The target is a peptidase S26 domain-containing protein from Streptosporangiales.

Target sequence: MRSRLHRRLLLLVVPLAASALLVARRRLVVVRVRGTSMVPTLQPGDRVLLRRAPAERLRRGQIVVLEPIGLEGQWGTGPLPDPAAADWLVKRIAAMPGDPVPEEVVDQQGLPAGTVVPPGQLVVLGDGVHSSDSRVWGYVPFDRVLGVMLRPLSSMS

Starting nanobody, numbered sequentially along the chain: QVQLQESGGGLVQAGGSLTLSCAVSGLTSNLNEIGWFRQAPGKEREFVAAIQLIGGKTYYTDSVKGRFTISRDNAKNTVFLQMNSLKPEDTAVYYCAATDKLLGDDYDDLGLWDYWGQGTQVTVSS

Predicted structure:
């Protein structure tokens, strides 16, 4: 009785653990920080572990990785590029839909006082003094976000 | 990597005009501003003009306002400096520079500009 139950439990637990590990590997990405837009929170050359995230899991205060705006001031559409093959920006979510737009963004974008973030859009800011972010770009569409930073890796980089 | 290549320098008489060009290539997706600096012999490099790529806002040092115009051709990733009413004091090597930063009032801080061209000579004879 006991040895058959033990073997049945092992036959279930090992495949479930392997499947969970494979799923976790597909959802986790490492990116390298470029520039000073997140100083002092992140330094140039730091590596960050991020989780790919759907829009409904985004929250104010999270650090996100996103596809850059185009030089004509236009966001991309469709699927995001392969994380290994593209340049990415790292910024903090400053406002979610329904939140007030931060005053610096209101002023720089010429928005009415009391403007709230529309559905499907974010406002992002870098932590660094000279960050180029929603102060220049305005709103960031949800579908340009690759994922959310889980933790920095790069005190060792 | 971003690469900047200046062209259009030369010799011109006082009161004349020149147009400088800066061709921008490489990984340009995160650039925010492109500008011009100049350095006369024995002097420090000084800010001349800049353009913000998104929105097109322009900045000028006081000594060139009304005489110089910065502009860009979006299709060709090229920034221009139109220099009119040139004076002998405008004689310098002119450098194109680029940054990924939002500079605000700090546009004359050389340390905030990440990429530089090799420069083009402008000589204004009296």
């Amino acid at each position: 009785m006991r040895s058959r139950l033990h073997r049945r439990l092992l036959l279930l637990v090992v495949p479930l653990a392997a499947s969970a590990l494979l799923v976790a590997r597909r959802r986790l990405v490492v990116v390298r920080v470029r520039g000073t837009s997140m100083v002092p929170t992140l330094q140039p050359g730091d590596r960050v572990l991020l989780r790919r995230a759907p829009a409904e899991r985004l929250r104010r205060g999270q650090i996100v990785v996103l596809e850059p705006i185009g030089l004509e001031g236009q966001w991309g559409t469709g699927p995001l590029p392969d994380p290994a093959a593209a340049d990415w920006l790292v910024k903090r979510i400053a406002a979610m839909p329904g939140d007030p737009v931060p005053e610096e963004v209101v002023d720089q974008q010429g928005l009415p006082a009391g403007t709230v973030v529309p559905p499907g859009q974010l406002v992002v800011l870098g932590d660094g003094v000279h960050s180029s972010d929603s102060r220049v770009w305005g709103y960031v569409p949800f579908d340009r976000v690759l994922g959310v930073m889980l933790r920095p890796l790069s005190s060792m980089s | 990597q971003v690469q900047l290549q200046e062209s259009g320098g030369g010799l011109v008489q006082a009161g004349g005009s020149l147009t400088l060009s800066c061709a921008v290539s490489g990984l340009t997706s995160n650039l925010n501003e492109i500008g011009w600096f100049r350095q006369a012999p024995g002097k420090e490099r000084e800010f001349v003009a800049a353009i913000q790529l998104i929105g097109g806002k322009t900045y000028y040092t006081d000594s060139v306002k009304g005489r110089f115009t910065i502009s860009r051709d979006n299709a060709k990733n090229t920034v221009f400096l139109q220099m009119n009413s040139l004076k002998p004091e405008d004689t310098a090597v002119y450098y194109c520079a680029a940054t990924d930063k939002l500079l605000g009032d700090d546009y004359d801080d050389l340390g905030l500009w990440d990429y530089w061209g090799q420069g083009t000579q402008v000589t204004v004879s009296s």

Every structure and binding effect here is a computed prediction, and none has been measured.

Q: Do aspartate in place of Leu53 and lysine in place of Leu103 damage the nanobody's interface with the target?

A: Yes, predicted binding suffers badly. In the starting design, our first template, Leu53 in CDR2 grazes target Leu71, and Leu103 in CDR3 grazes target His130. The variant has no reliable placement on the target. Burying charge at these spots may be costly, though either replacement could be responsible.

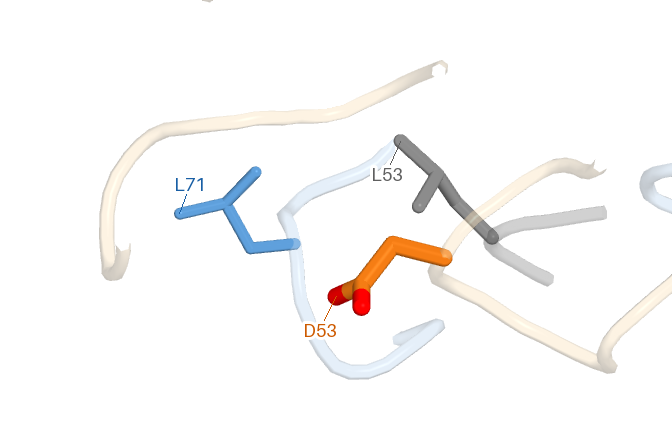
Aspartate in place of Leu53 near target Leu71, with the old side chain gray, the new one orange and the target blue. The close-ups each come from a single predicted structure, whose polar contacts are dashed; only those that persist from model to model count as bonds in the text.

Q: Should we avoid combining asparagine in place of Leu27, tyrosine in place of Leu103, tyrosine in place of Asp106 and asparagine in place of Leu112?

A: Yes, predicted binding drops sharply. Leu27 in CDR1 brushes target Asp87, while the other three residues border target His130, with Leu112 resting against it. Disturbing that cover may explain why no convincing complex forms.

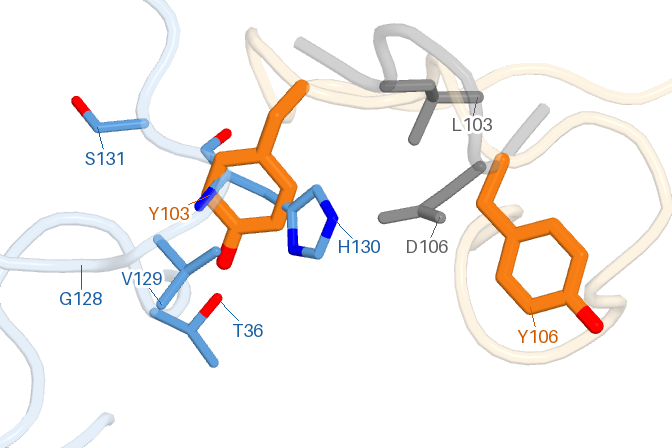
Tyrosines in place of Asp106 and Leu103 near target Val129, His130 and Ser131, overlaid on the template's pose.

Q: What's the likely effect of phenylalanine in place of Asn30, phenylalanine in place of Leu102, tyrosine in place of Asp106 and arginine in place of Tyr107?

A: Likely no real change, and the template stays. Leu102 in CDR3 lies against target Ser132, Arg135 and Val136, and shares a backbone hydrogen bond with target His130. Phe102 keeps that bond and the Val136 contact, adds a second bond to His130, and trades Ser132 and Arg135 for target Gln108. These gains and losses may cancel. The other positions make little or no contact.

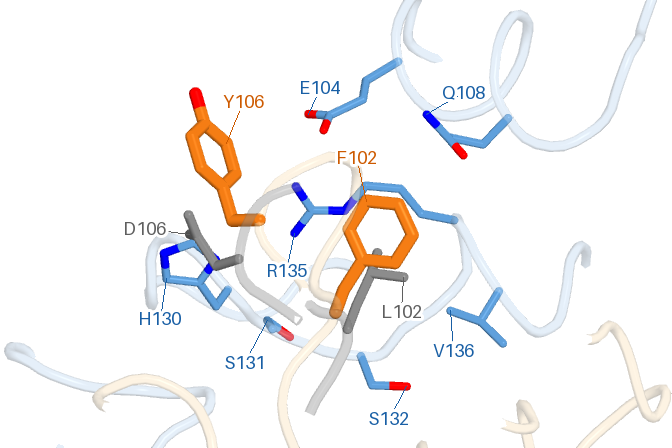
Phenylalanine in place of Leu102 and tyrosine in place of Asp106, with target Gln108, His130 and Val136.

Q: How do asparagine in place of Leu27 and tryptophan in place of Leu53 alter the interaction?

A: The predicted interaction is greatly diminished, with no dependable binding position. The leucines only skim target Asp87 and Leu71, respectively, so their contacts don't explain a loss this large.

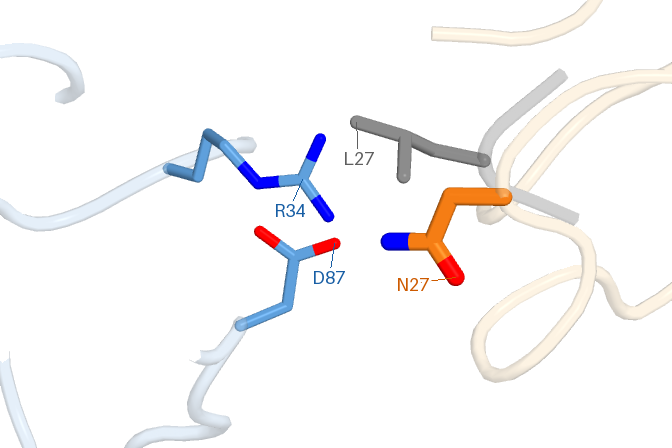
Asparagine in place of Leu27 near target Arg34 and Asp87, overlaid on the template's pose.

Q: Is complex formation favored or disfavored by asparagine in place of Leu27, glutamate in place of Asn30, tyrosine in place of Asp100 and serine in place of Asp106?

A: Disfavored, according to the prediction, and the complex becomes uncertain. All four original residues touch the target only lightly, including Asn30 at target Arg34 and Leu89, and Asp100 at target Gly35 and Ser132. No lost contact stands out as the cause.

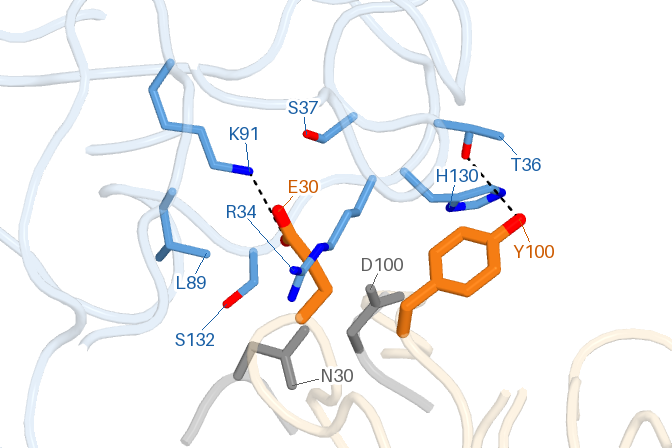
Glutamate in place of Asn30 and tyrosine in place of Asp100, with target Arg34, Leu89 and Ser132.

Q: How would binding shift with tryptophan in place of Leu27, arginine in place of Ser29, glycine in place of Asn32 and alanine in place of Ile54?

A: It is predicted to weaken greatly, leaving no clear pose. Ile54 in CDR2 nestles against target Ile69, Gly73 and Val136, and Asn32 in CDR1 meets target Ser132. Shrinking both probably strips away useful contact, although the bulkier residues at the peripheral positions 27 and 29 could also matter.

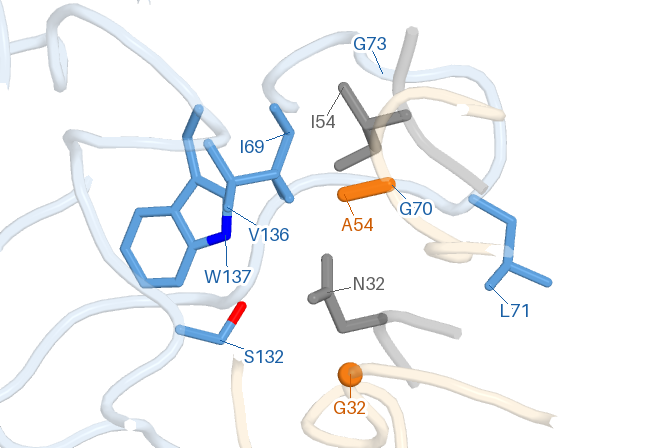
Alanine in place of Ile54 and glycine in place of Asn32, with target Ile69, Gly73, Ser132 and Val136.

Q: Do methionine in place of Leu31 and tyrosine in place of Lys101 damage the interface?

A: Yes, modelled binding suffers heavily, and the nanobody finds no firm position. Leu31 has no lasting target contact, whereas Lys101 lies along target His130. A rigid ring may fit there less well than lysine's flexible chain, but an indirect effect from position 31 remains possible.

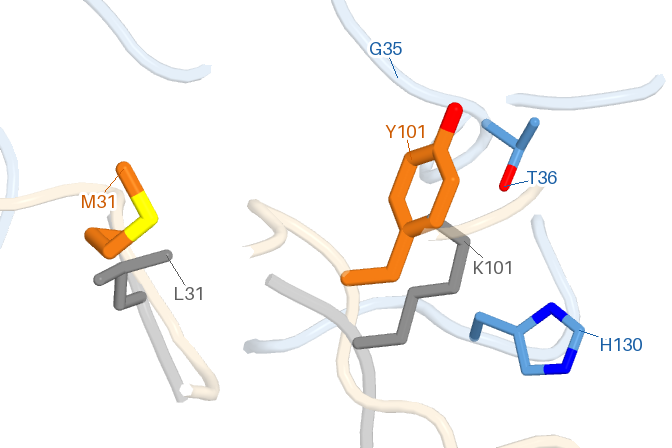
Tyrosine in place of Lys101 and methionine in place of Leu31, with target Gly35, Thr36 and His130.

Q: Should we steer clear of lysine in place of Asn32, methionine in place of Leu53, isoleucine in place of Leu102 and phenylalanine in place of Leu112, taken together?

A: Yes, expected binding falls steeply, with no trustworthy pose. Asn32, Leu102 and Leu112 all contact the target's His130 to Ser132 loop. Reshaping them at once may spoil the fit, even though three of the four replacements stay hydrophobic.

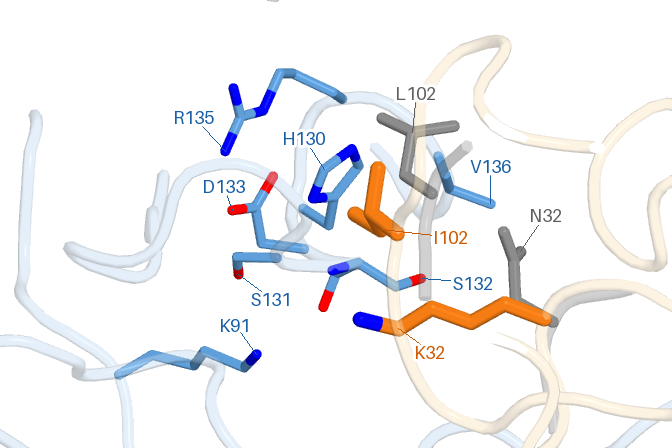
Isoleucine in place of Leu102 and lysine in place of Asn32 near target His130, Ser132 and Val136, overlaid on the template's pose.

Q: What should we expect from serine in place of Thr28, glycine in place of Ser29, lysine in place of Leu102 and tyrosine in place of Leu112?

A: Likely a large loss in binding, with the pose unresolved. Thr28 and Ser29 make only glancing contacts, so the CDR3 replacements are the likelier suspects. Lys102 could bring positive charge close to target Arg135, and Tyr112 may crowd target His130.

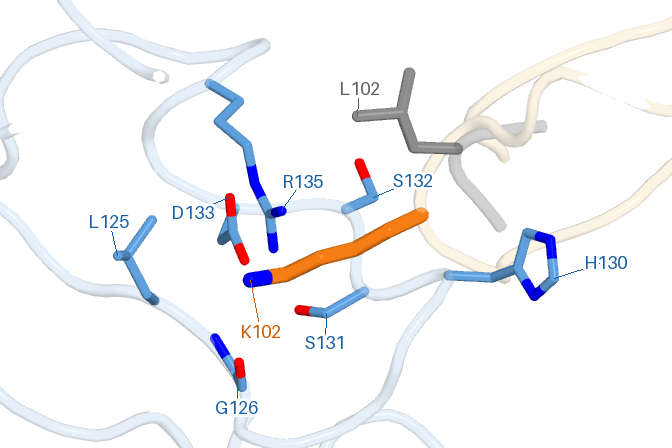
Lysine in place of Leu102 near target His130, Ser132 and Arg135, overlaid on the template's pose.

Q: How is the interaction altered by valine in place of Ser29 and tyrosine in place of Leu103?

A: It is sharply diminished in the prediction, and no credible complex emerges. Ser29 just reaches target Pro68 and Asp87, and Leu103 just reaches target His130. Such faint contacts leave the result unexplained.

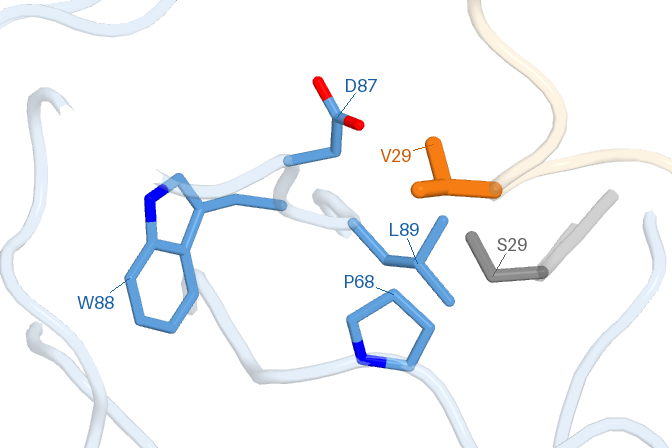
Valine in place of Ser29, with target Pro68, Asp87, Trp88 and Leu89.

Q: Do phenylalanine in place of Leu53 and tyrosine in place of Leu102 favor or disfavor complex formation?

A: They are predicted to favor it, and this design becomes the template. Phe53 settles against target Leu71, which leucine only grazed. Tyr102 keeps the backbone bond to target His130 and the contacts with Arg135 and Val136. It also adds a second bond to His130 and both touches and hydrogen-bonds to target Gln108. A ring with a polar tip plausibly suits this mixed surface, though the two replacements can't be separated. The gain comes despite Asn32 losing its packing against target Ser132, and framework Arg72 losing a hydrogen bond to the target's Leu71 backbone.

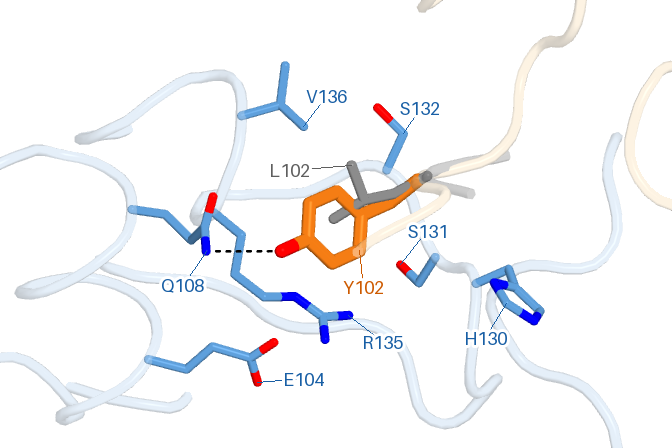
Tyrosine in place of Leu102, with target Glu104, Gln108, His130, Arg135 and Val136.

Q: How would binding shift if the nanobody took on arginine in place of Gln52, lysine in place of Gly55, phenylalanine in place of Tyr59 and asparagine in place of Asp105?

A: It would probably strengthen, so all four carry into the new template. None of the old residues contacts the target consistently. Now Arg52 hydrogen-bonds to target Gln108 and leans on Val136, while Lys55 meets target Gly73 and Trp137 and bonds to the latter's backbone. These long hydrogen-bond donors seem to extend CDR2's reach, offsetting Ile54's lost contacts with target Gly73 and Val136. Phe59 and Asn105 stay off the interface.

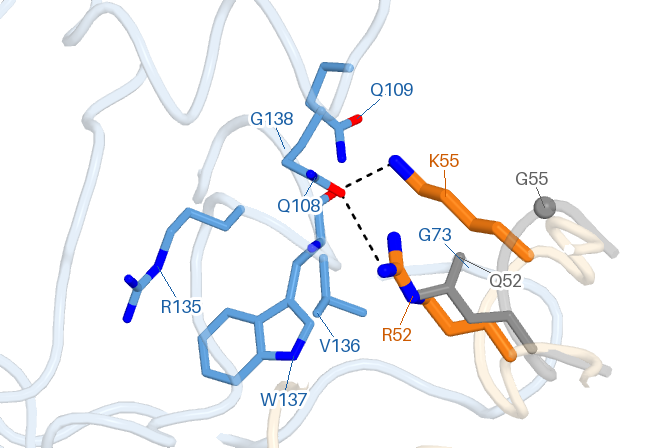
Lysine in place of Gly55 and arginine in place of Gln52, with target Gly73, Gln108, Val136 and Trp137.

Q: Is the interface damaged by isoleucine in place of Leu31, isoleucine in place of Asn32, leucine in place of Phe53 and arginine in place of Tyr107?

A: No, binding likely benefits, and this becomes the template. Asn32 hydrogen-bonds to target Ser132, whereas Ile32 fits against both Ser132 and Val136, perhaps a better match for the nonpolar valine. The restored Leu53 lets go of target Leu71, but Ser29 now rests there. Ile54 regains target Gly73 and Val136, while Lys55 leaves Gly73. Ile31 and Arg107 make no lasting contact, and no single replacement can claim the gain.

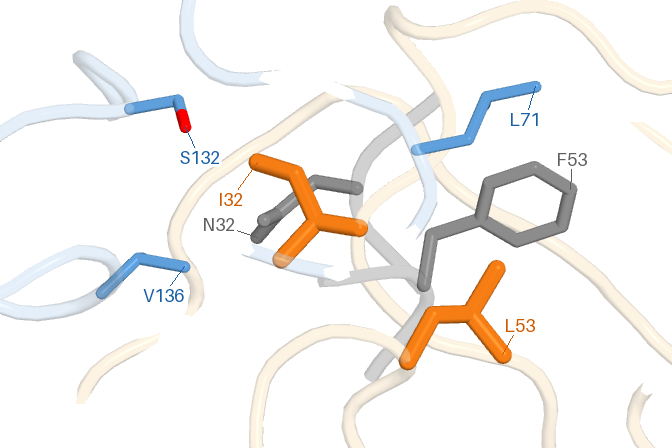
Isoleucine in place of Asn32 and leucine in place of Phe53, with target Leu71, Ser132 and Val136.

Q: Should we avoid the combination of leucine in place of Thr28, threonine in place of Ile54, serine in place of Tyr102 and lysine in place of Leu112?

A: Yes, computed binding plunges and the pose becomes unreliable. In this template, Tyr102 hydrogen-bonds to target Glu104, Gln108 and His130 while touching Arg135 and Val136, a span too wide for serine. Thr54 and Lys112 also make two hydrophobic contact points more polar, so several losses probably add up.

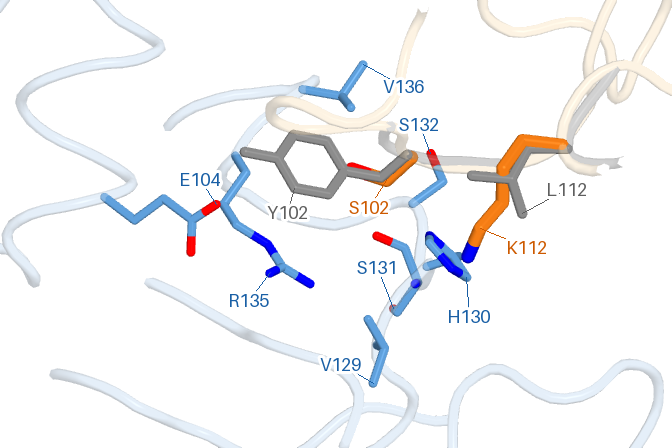
Serine in place of Tyr102 and lysine in place of Leu112 near target Glu104, His130 and Val136, overlaid on the template's pose.

Q: What's the likely effect of glycine in place of Lys55, leucine in place of Lys101, phenylalanine in place of Tyr102 and glycine in place of Asp108?

A: Likely a major loss in binding, with no settled complex. Glycine cannot supply Lys55's reach to target Gln109 and the Trp137 backbone, and phenylalanine lacks the hydroxyl suited to target Glu104 and Gln108. Lys101's contact with target His130 is at stake too. Phe102 appeared earlier in a neutral design, so it may not be the main cause.

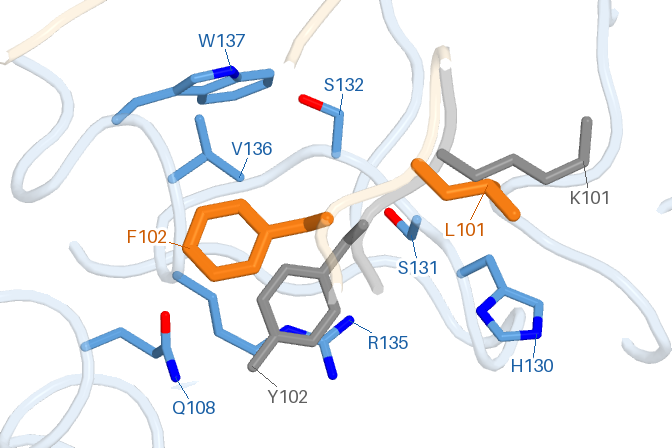
Phenylalanine in place of Tyr102 and leucine in place of Lys101 near target Gln108, His130 and Val136, overlaid on the template's pose.

Q: How do threonine in place of Arg52, valine in place of Lys57, proline in place of Asp106 and phenylalanine in place of Leu112 alter the interaction?

A: The modelled interaction is diminished, and the nanobody sits differently. Thr52 and Val57 both touch target Val136, but Arg52's hydrogen bond to target Gln108 and Lys57's bond to that residue's backbone are gone. Pro106 now meets target His130, while Phe112 leaves it and only skims Ser132. The new nonpolar contacts apparently fail to make up for these losses.

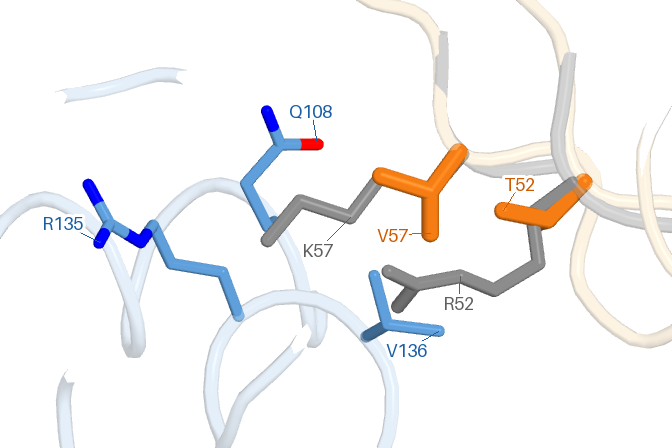
Valine in place of Lys57 and threonine in place of Arg52 near target Gln108, Arg135 and Val136, with the template overlaid on the new pose.

The best design is the last template, which carries Ile31, Ile32, Arg52, Lys55, Phe59, Tyr102, Asn105 and Arg107. It is predicted to bind far better than the starting nanobody, with moderate confidence in the interface.

Final sequence: QVQLQESGGGLVQAGGSLTLSCAVSGLTSNIIEIGWFRQAPGKEREFVAAIRLIKGKTFYTDSVKGRFTISRDNAKNTVFLQMNSLKPEDTAVYYCAATDKYLGNDRDDLGLWDYWGQGTQVTVSS

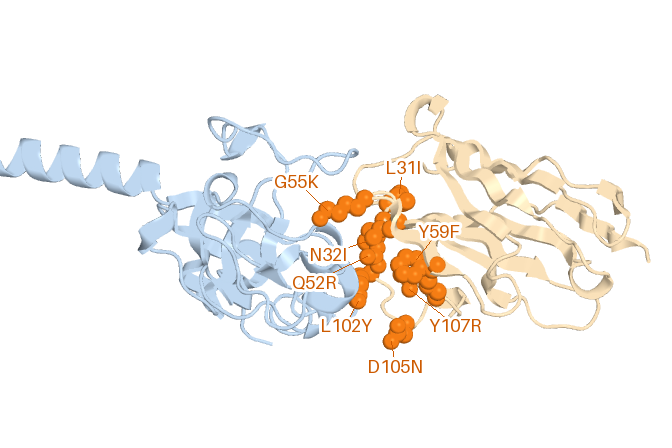
The whole final complex, with the target pale blue, the nanobody pale orange and side chains that differ from the start as orange spheres.

The predictions favor a tyrosine at binder position 102, with its backbone bonded to target His130, its ring against Arg135 and Val136, and its hydroxyl available to Glu104 and Gln108. They favor branched hydrophobic residues at binder positions 32 and 54, covering target Val136 along with Ser132, Ile69 and Gly73. Long hydrogen-bond donors at binder positions 52, 55 and 57 reach target Gln108, Gln109 and the Trp137 backbone, while the binder's Ser29 rests on target Leu71.

The predictions also favor keeping the binder's Lys101 and Leu112 against target His130, since every design replacing either fares worse. They argue against shrinking binder positions 54 or 102, removing the CDR2 donors, or assuming that marginal residues such as Leu27 and Leu103 are free to change. Every design changes several residues at once, so these preferences remain inferences from combinations.